Target, a CsbD-like domain-containing protein from Pseudomonadota: MNWDQVKGNWKQVKGKAQQMWGDITDDELDVIEGKREELVGRLQAKYGYTKEKAEEEADGWVQKL

Starting design, an 85-residue minibinder: SKEKERREKEAQLKRLLIVAPEGKVRIEEFKLQIKDAKYKIKQGIDVEKAKKELKKKKMRLTGSKKRLKIQQKDIKELQQELAQQ

Backbone model:
Amino acid sequence: MNWDQVKGNWKQVKGKAQQMWGDITDDELDVIEGKREELVGRLQAKYGYTKEKAEEEADGWVQKL
Amino acid sequence: SKEKERREKEAQLKRLLIVAPEGKVRIEEFKLQIKDAKYKIKQGIDVEKAKKELKKKKMRLTGSKKRLKIQQKDIKELQQELAQQ
């Protein structure tokens, strides 16, 4: 998928984000709403990623959906 | 520069040393929640809800363990790199 498709299908794919990143809560998924920068910021906070690493992780996940 | 690279590695190591223990705590919490869900299923208490929680917490535990393993590897590599300078 691309990020526009993720945003439009967030309810369908958000559970798969928790398979990748188990520390992200249901409430945090609802705040993210499929937005790239929200997921990137959450990954930085939860896993100590740099912005660049968090972007790579998020973009890589989306490409595999 | 080499000084900038060292400062970036030190900053990353500090972040990982803060968040990795938090991940360990969450993993232990997931393990306890899994035990609780299994107990409820065995006792017939809210069985359908407990099955849903069990499946979800097992999924999150697997993901959180995988991320922690990566964090621990990164910590070791950064410590080794910084010690060689």

The site centred on two target loops, W21 to T25 and G48 to T50, together with neighbouring helical residues such as Q18, Q19, M20, D26, K46 and Y47. The binder met this surface with two helices. All structures and changes in binding described here were predicted by computation, not measured.

Every mutation was made in the binder. Each mutant was built from, and compared with, the best design up to that point, called the working design.

The first mutation was K to A at position 55, in helix 2, where the lysine had no lasting contact with the target. The mutant was predicted to bind about as well as the starting design and was not kept. The alanine also stayed clear of the target, suggesting that this side chain contributed little to the interface.

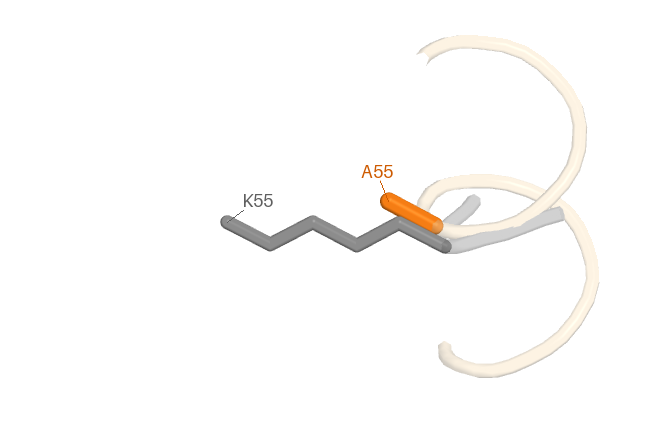
K to A at position 55, with the old side chain gray and the new one orange; target residues, blue in these close-ups, are too distant to appear. Each close-up shows one of several predicted models, with close polar atoms joined by dashes; only those that persist from model to model count as bonds in the text.

V to H at position 19 altered a helix 1 residue that lay against target Y47 and G48. Predicted binding was essentially unaffected, and valine was retained. The histidine touched the same residues. Binder R15 gained a hydrogen bond to the backbone of target G48, while binder Q12 and Q71 lost their bonds to the same region, so the changes may have offset one another.

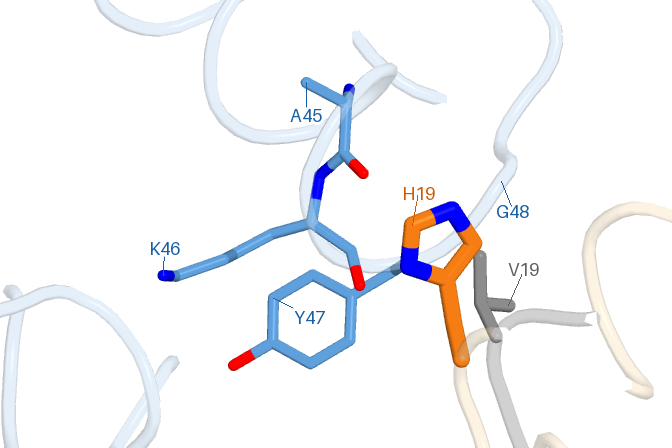
V to H at position 19, with target A45, K46, Y47 and G48.

Q to E at position 71 replaced a helix 2 glutamine that was hydrogen-bonded to the backbone of target Y47. The result was weaker predicted binding, and the mutant was set aside. It could not be placed reliably on the target, so its contacts were unknown. Glutamate has nearly the shape of glutamine but lacks the amide NH2, and so could not have donated a bond to a backbone carbonyl.

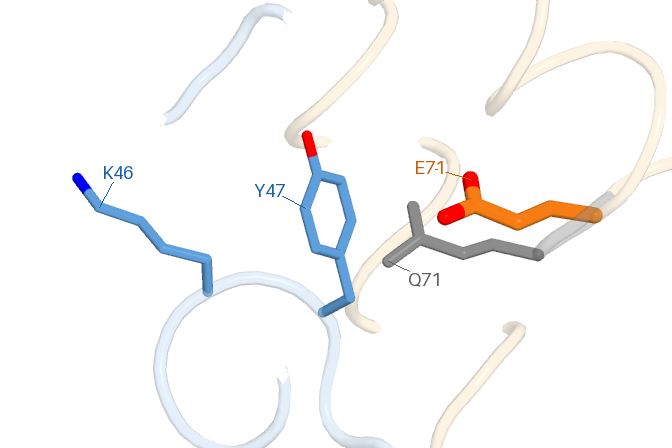
Q to E at position 71, with target K46 and Y47.

The next mutation was S to E at position 64, in helix 2, where the serine hydrogen-bonded to both the backbone and the side chain of target D23. Predicted affinity was sharply down, and serine stayed. No dependable model of the complex emerged. The likely cause was the loss of a compact hydroxyl suited to D23, compounded by placing a larger, negative group beside that aspartate.

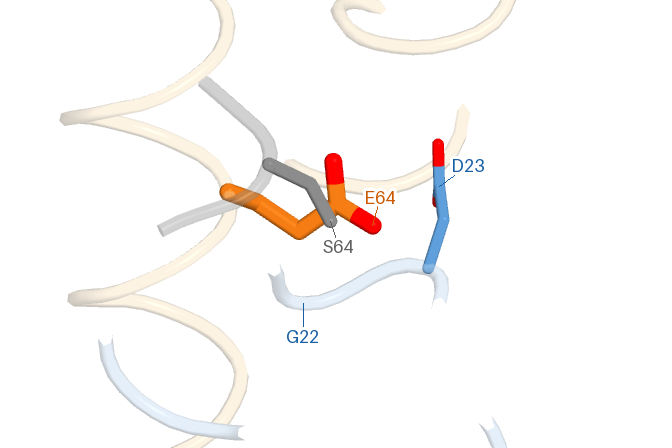
S to E at position 64, with target G22 and D23.

R to Q at position 60 changed a helix 2 arginine that rested on target Q18 and G22 and hydrogen-bonded to the backbone of target G22 and I24. Predicted binding suffered, and the mutation was dropped. The mutant's placement was uncertain, but glutamine probably lacked the reach and the array of donors that let arginine engage this loop.

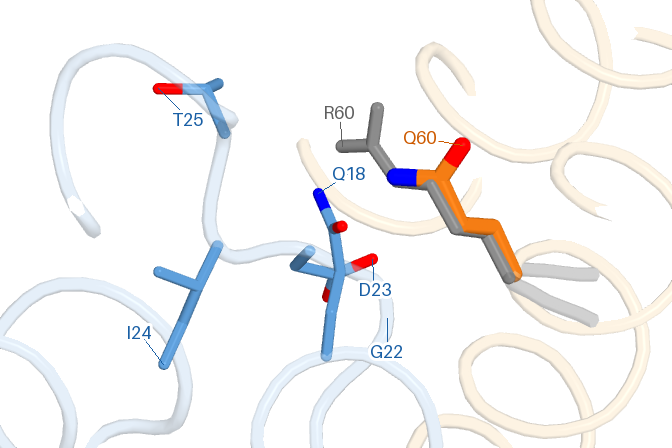
R to Q at position 60, with target Q18 and G22 to T25.

F to Q at position 30 removed a helix 1 aromatic ring that lay over target G22. Introduced into the working design, it produced a predicted loss of binding and was not adopted. Again the binding geometry was unresolved. Glycine leaves the backbone exposed, and a flat ring plausibly covered that patch better than a flexible, polar side chain could.

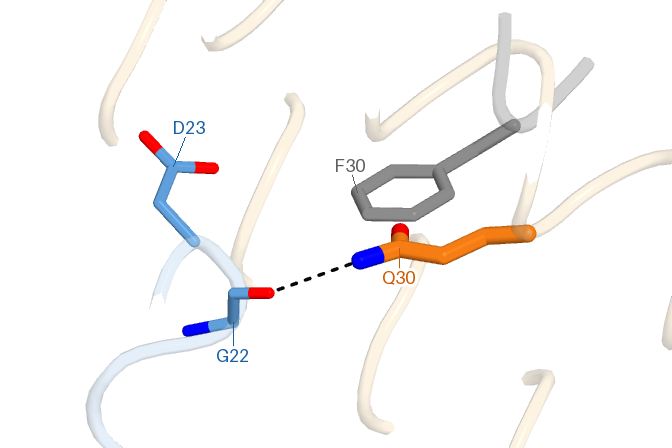
F to Q at position 30, with target G22 and D23.

V to L at position 19 returned to the valine that touched target Y47 and G48. This mutant was expected to bind about the same, and the working design was unchanged. Leucine kept the contact with Y47 but not with G48, and its extra bulk apparently brought no net benefit.

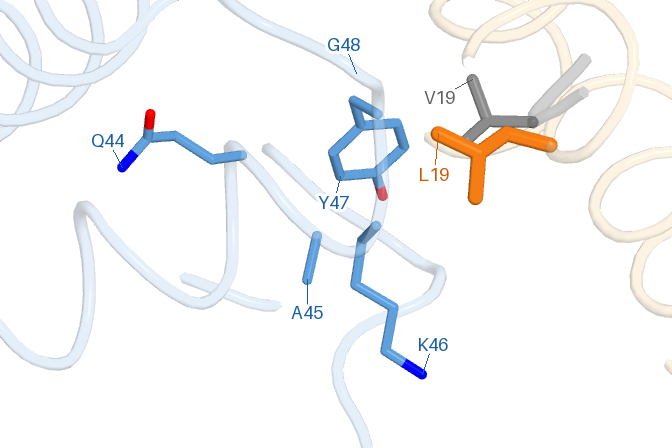
V to L at position 19, with target Q44 to G48.

R to N at position 26 replaced a helix 1 arginine that touched target D23 and sat near the positive charge of target K46. Predicted binding was greatly enhanced, and the mutant became the working design. The asparagine remained against D23 and now hydrogen-bonded to it, while binder R15 gained a bond to the backbone of target G48. A short, neutral amide probably suited a spot flanked by opposite charges, since it could engage the aspartate without repelling the lysine.

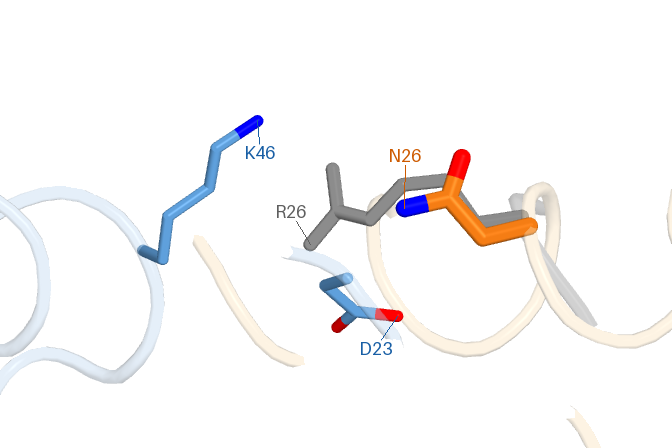
R to N at position 26, with target D23 and K46.

V to H at position 19 was then tested in this new background, where the valine contacted target K46, Y47 and G48. It left predicted binding about where it was and was not kept. The histidine held those contacts and added a hydrogen bond to the K46 backbone. However, binder Q12 and Q71 lost their backbone bonds and binder N26 no longer lay closely against target D23, which may have cancelled the gain.

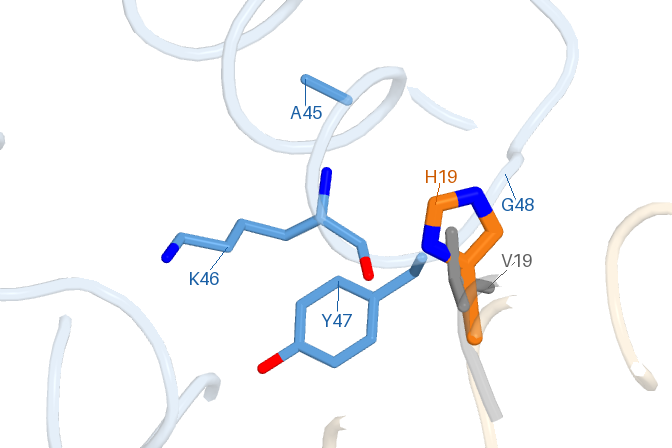
V to H at position 19 in the N26 background, with target A45 to G48.

Q to D at position 12 altered a helix 1 glutamine that was hydrogen-bonded to the backbone of target G48. Predicted affinity was down, so glutamine was retained. The aspartate only grazed target T50. Being shorter and having no side-chain donor, it was presumably unable to reproduce the bond.

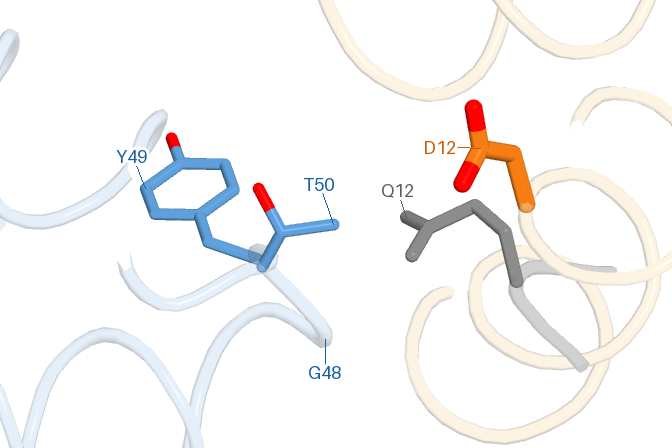
Q to D at position 12, with target G48, Y49 and T50.

Q to K at position 80 changed a residue near the end of helix 2 that did not consistently reach the target. Binding was unaffected in the prediction, and the mutation was not carried forward. The lysine made no persistent contact either, and its charge was probably too remote to matter.

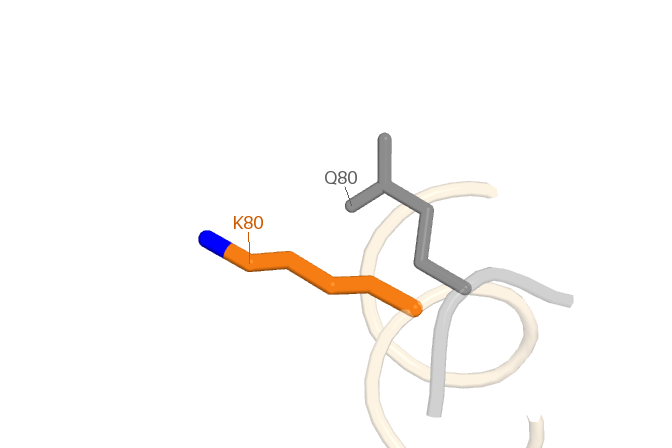
Q to K at position 80, with no target residue near enough to be drawn.

R to D at position 67 reversed the charge of a helix 2 residue that hydrogen-bonded to the backbone of target M20 and lay against target W21 and Y47. It produced a large predicted loss of binding and was discarded. No trustworthy arrangement of the complex was obtained. Aspartate was probably too short to lie along the aromatic rings, could not donate to the backbone, and may have been repelled by nearby target E57.

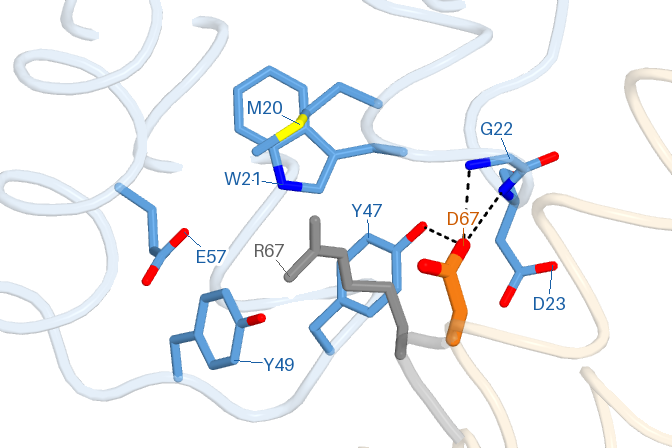
R to D at position 67, with target residues including M20, W21, Y47 and E57.

R to Q at position 67 replaced the same arginine, with its contacts to target M20, W21 and Y47. This mutant was predicted to bind better and became the working design, retaining N26. Glutamine preserved those contacts and added a hydrogen bond to target Y49. Binder I70 came against Y49 and binder Q71 against Y47, although binder R15 and V19 lost their contacts with target G48. The position evidently did not require a positive charge, and a more compact donor may have let helix 2 settle closer to the tyrosines.

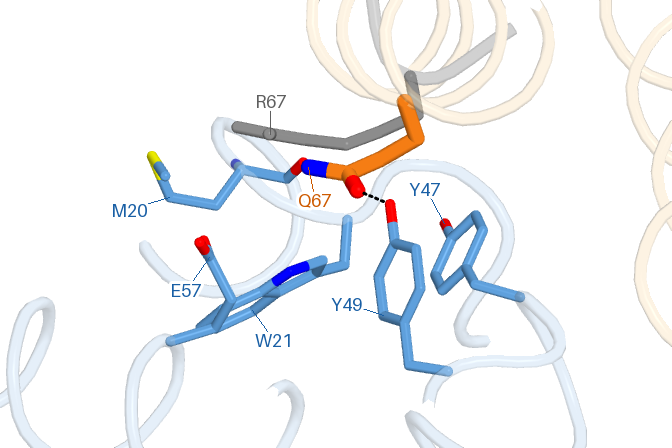
R to Q at position 67, with target M20, W21, Y47, Y49 and E57.

R to M at position 60 revisited the arginine that touched target Q18 and G22 and bonded to the backbone of target G22 and I24. Predicted binding was diminished, and arginine stayed. Methionine still lay against Q18 and G22 but formed no hydrogen bonds, and binder I70 lost contact with target Y49. Together with the glutamine mutant, this suggested that the position needed both length and hydrogen-bond donors.

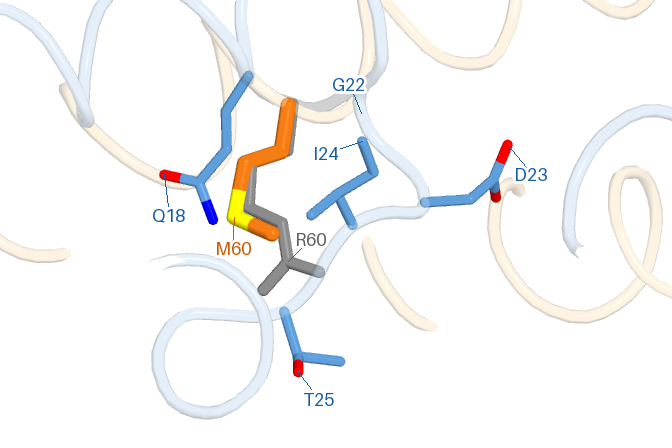
R to M at position 60, with target Q18 and G22 to T25.

M to H at position 59 changed a helix 2 methionine nestled against target Q18 and Q19. The outcome was much weaker predicted binding, and the mutant was rejected. Histidine touched Q19 and hydrogen-bonded to it, but no longer reached Q18. Further along the helix, binder I70 and Q71 lost their close fit against target Y49 and Y47. The rigid ring may have shifted the helix, at a cost that the new bond did not repay.

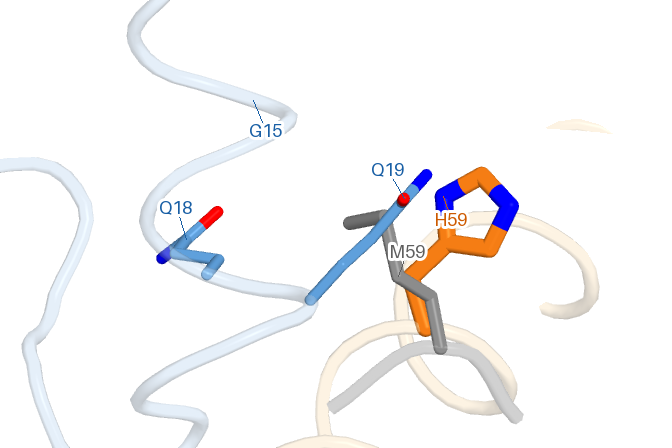
M to H at position 59, with target G15, Q18 and Q19.

E to K at position 22 reversed the charge of a helix 1 residue with no stable target contact. Predicted affinity was up, and the mutant became the working design, retaining N26 and Q67. The lysine did not engage the target either. Elsewhere, binder G63 formed a main-chain hydrogen bond with the backbone of target Q19 and binder Q71 came against target Y49, while binder V19 lost contact with target K46. The effect appeared indirect, and the contacts did not reveal how the mutation caused it.

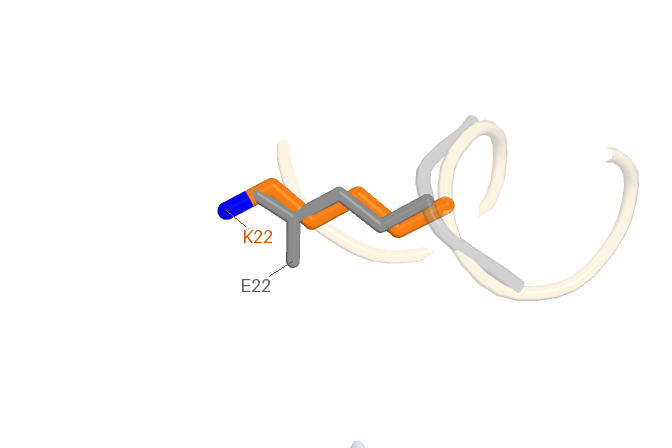
E to K at position 22, with no target residue close enough to be shown.

K to W at position 66 replaced a helix 2 lysine that leaned on target M20. Predicted binding suffered badly, and lysine was kept. The tryptophan found no lasting contact, and binder L16, I70 and Q71 lost their close fit against target G48, Y49 and Y47, respectively. The slender lysine chain probably fitted alongside M20 in a way that the bulky ring could not.

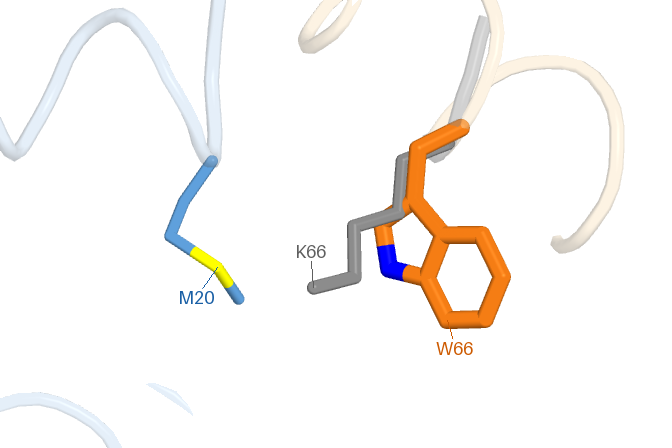
K to W at position 66, with target M20.

S to G at position 64 removed the hydroxyl side chain from the residue bonded to target D23 and its backbone. It produced a large loss in predicted binding and was not adopted. The glycine only brushed target G22, and binder M59 lost contact with target Q18. Glycine may also have loosened the helix, but since glutamate fared similarly, loss of the serine's hydrogen bonds was the simplest shared explanation.

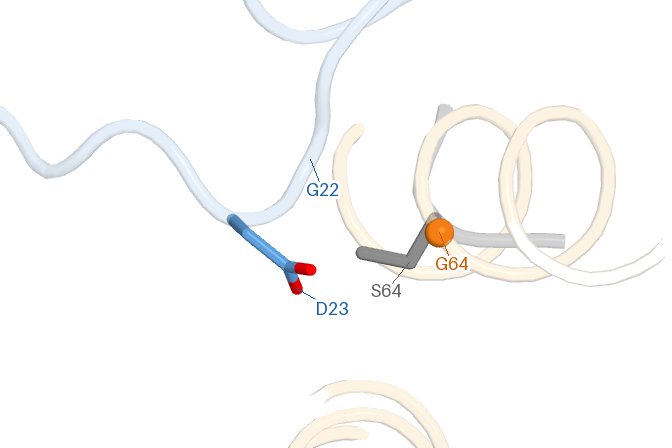
S to G at position 64, with target G22 and D23.

K to D at position 56 changed a helix 2 lysine that hydrogen-bonded to target Q18 and formed a salt bridge with target D26. The mutant was predicted to bind less well and was not kept. The aspartate made neither interaction and placed its negative charge near D26, probably turning an attraction into a repulsion.

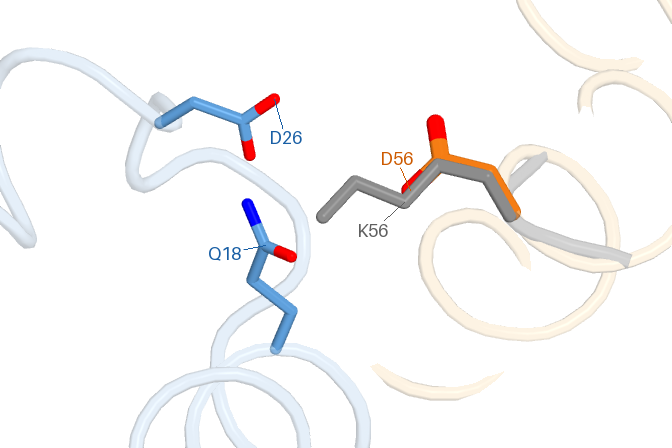
K to D at position 56, with target Q18 and D26.

The best design overall carried R to N at position 26, R to Q at position 67 and E to K at position 22. It was predicted to bind far better than the starting design, and its interface was modelled with confidence.

Final design: SKEKERREKEAQLKRLLIVAPKGKVNIEEFKLQIKDAKYKIKQGIDVEKAKKELKKKKMRLTGSKKQLKIQQKDIKELQQELAQQ

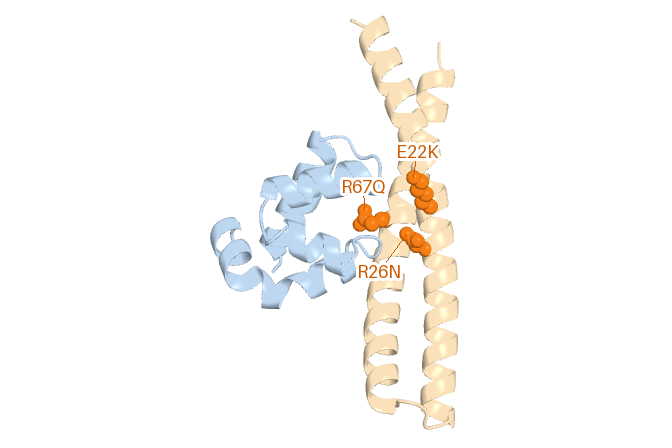
The final complex, with the target pale blue, the binder pale orange and the side chains that differ from the start as orange spheres.

Taken together, the predictions favored a binder that offered hydrogen bonds to the exposed backbone of both target loops. Around target G22 to D26, the preferred binder residues were a small hydroxyl at position 64, a long arginine at 60, a short neutral amide at 26, a flat aromatic ring at 30 and a positive charge at 56. Around target Y47 to Y49, they were glutamines at 12, 67 and 71. Slender, flexible side chains were favored at binder positions 59 and 66, against the target helix bearing Q18 to M20. Lysine was preferred to glutamate at binder position 22, although it made no direct contact.

The predictions disfavored acidic residues at binder positions 12, 56, 64, 67 and 71, the rings tried at 59 and 66, arginine at 26 near target K46, and loss of the hydrogen bonds at 60 and 64. Binder positions 19, 55 and 80 tolerated the substitutions tested, with no clear predicted gain.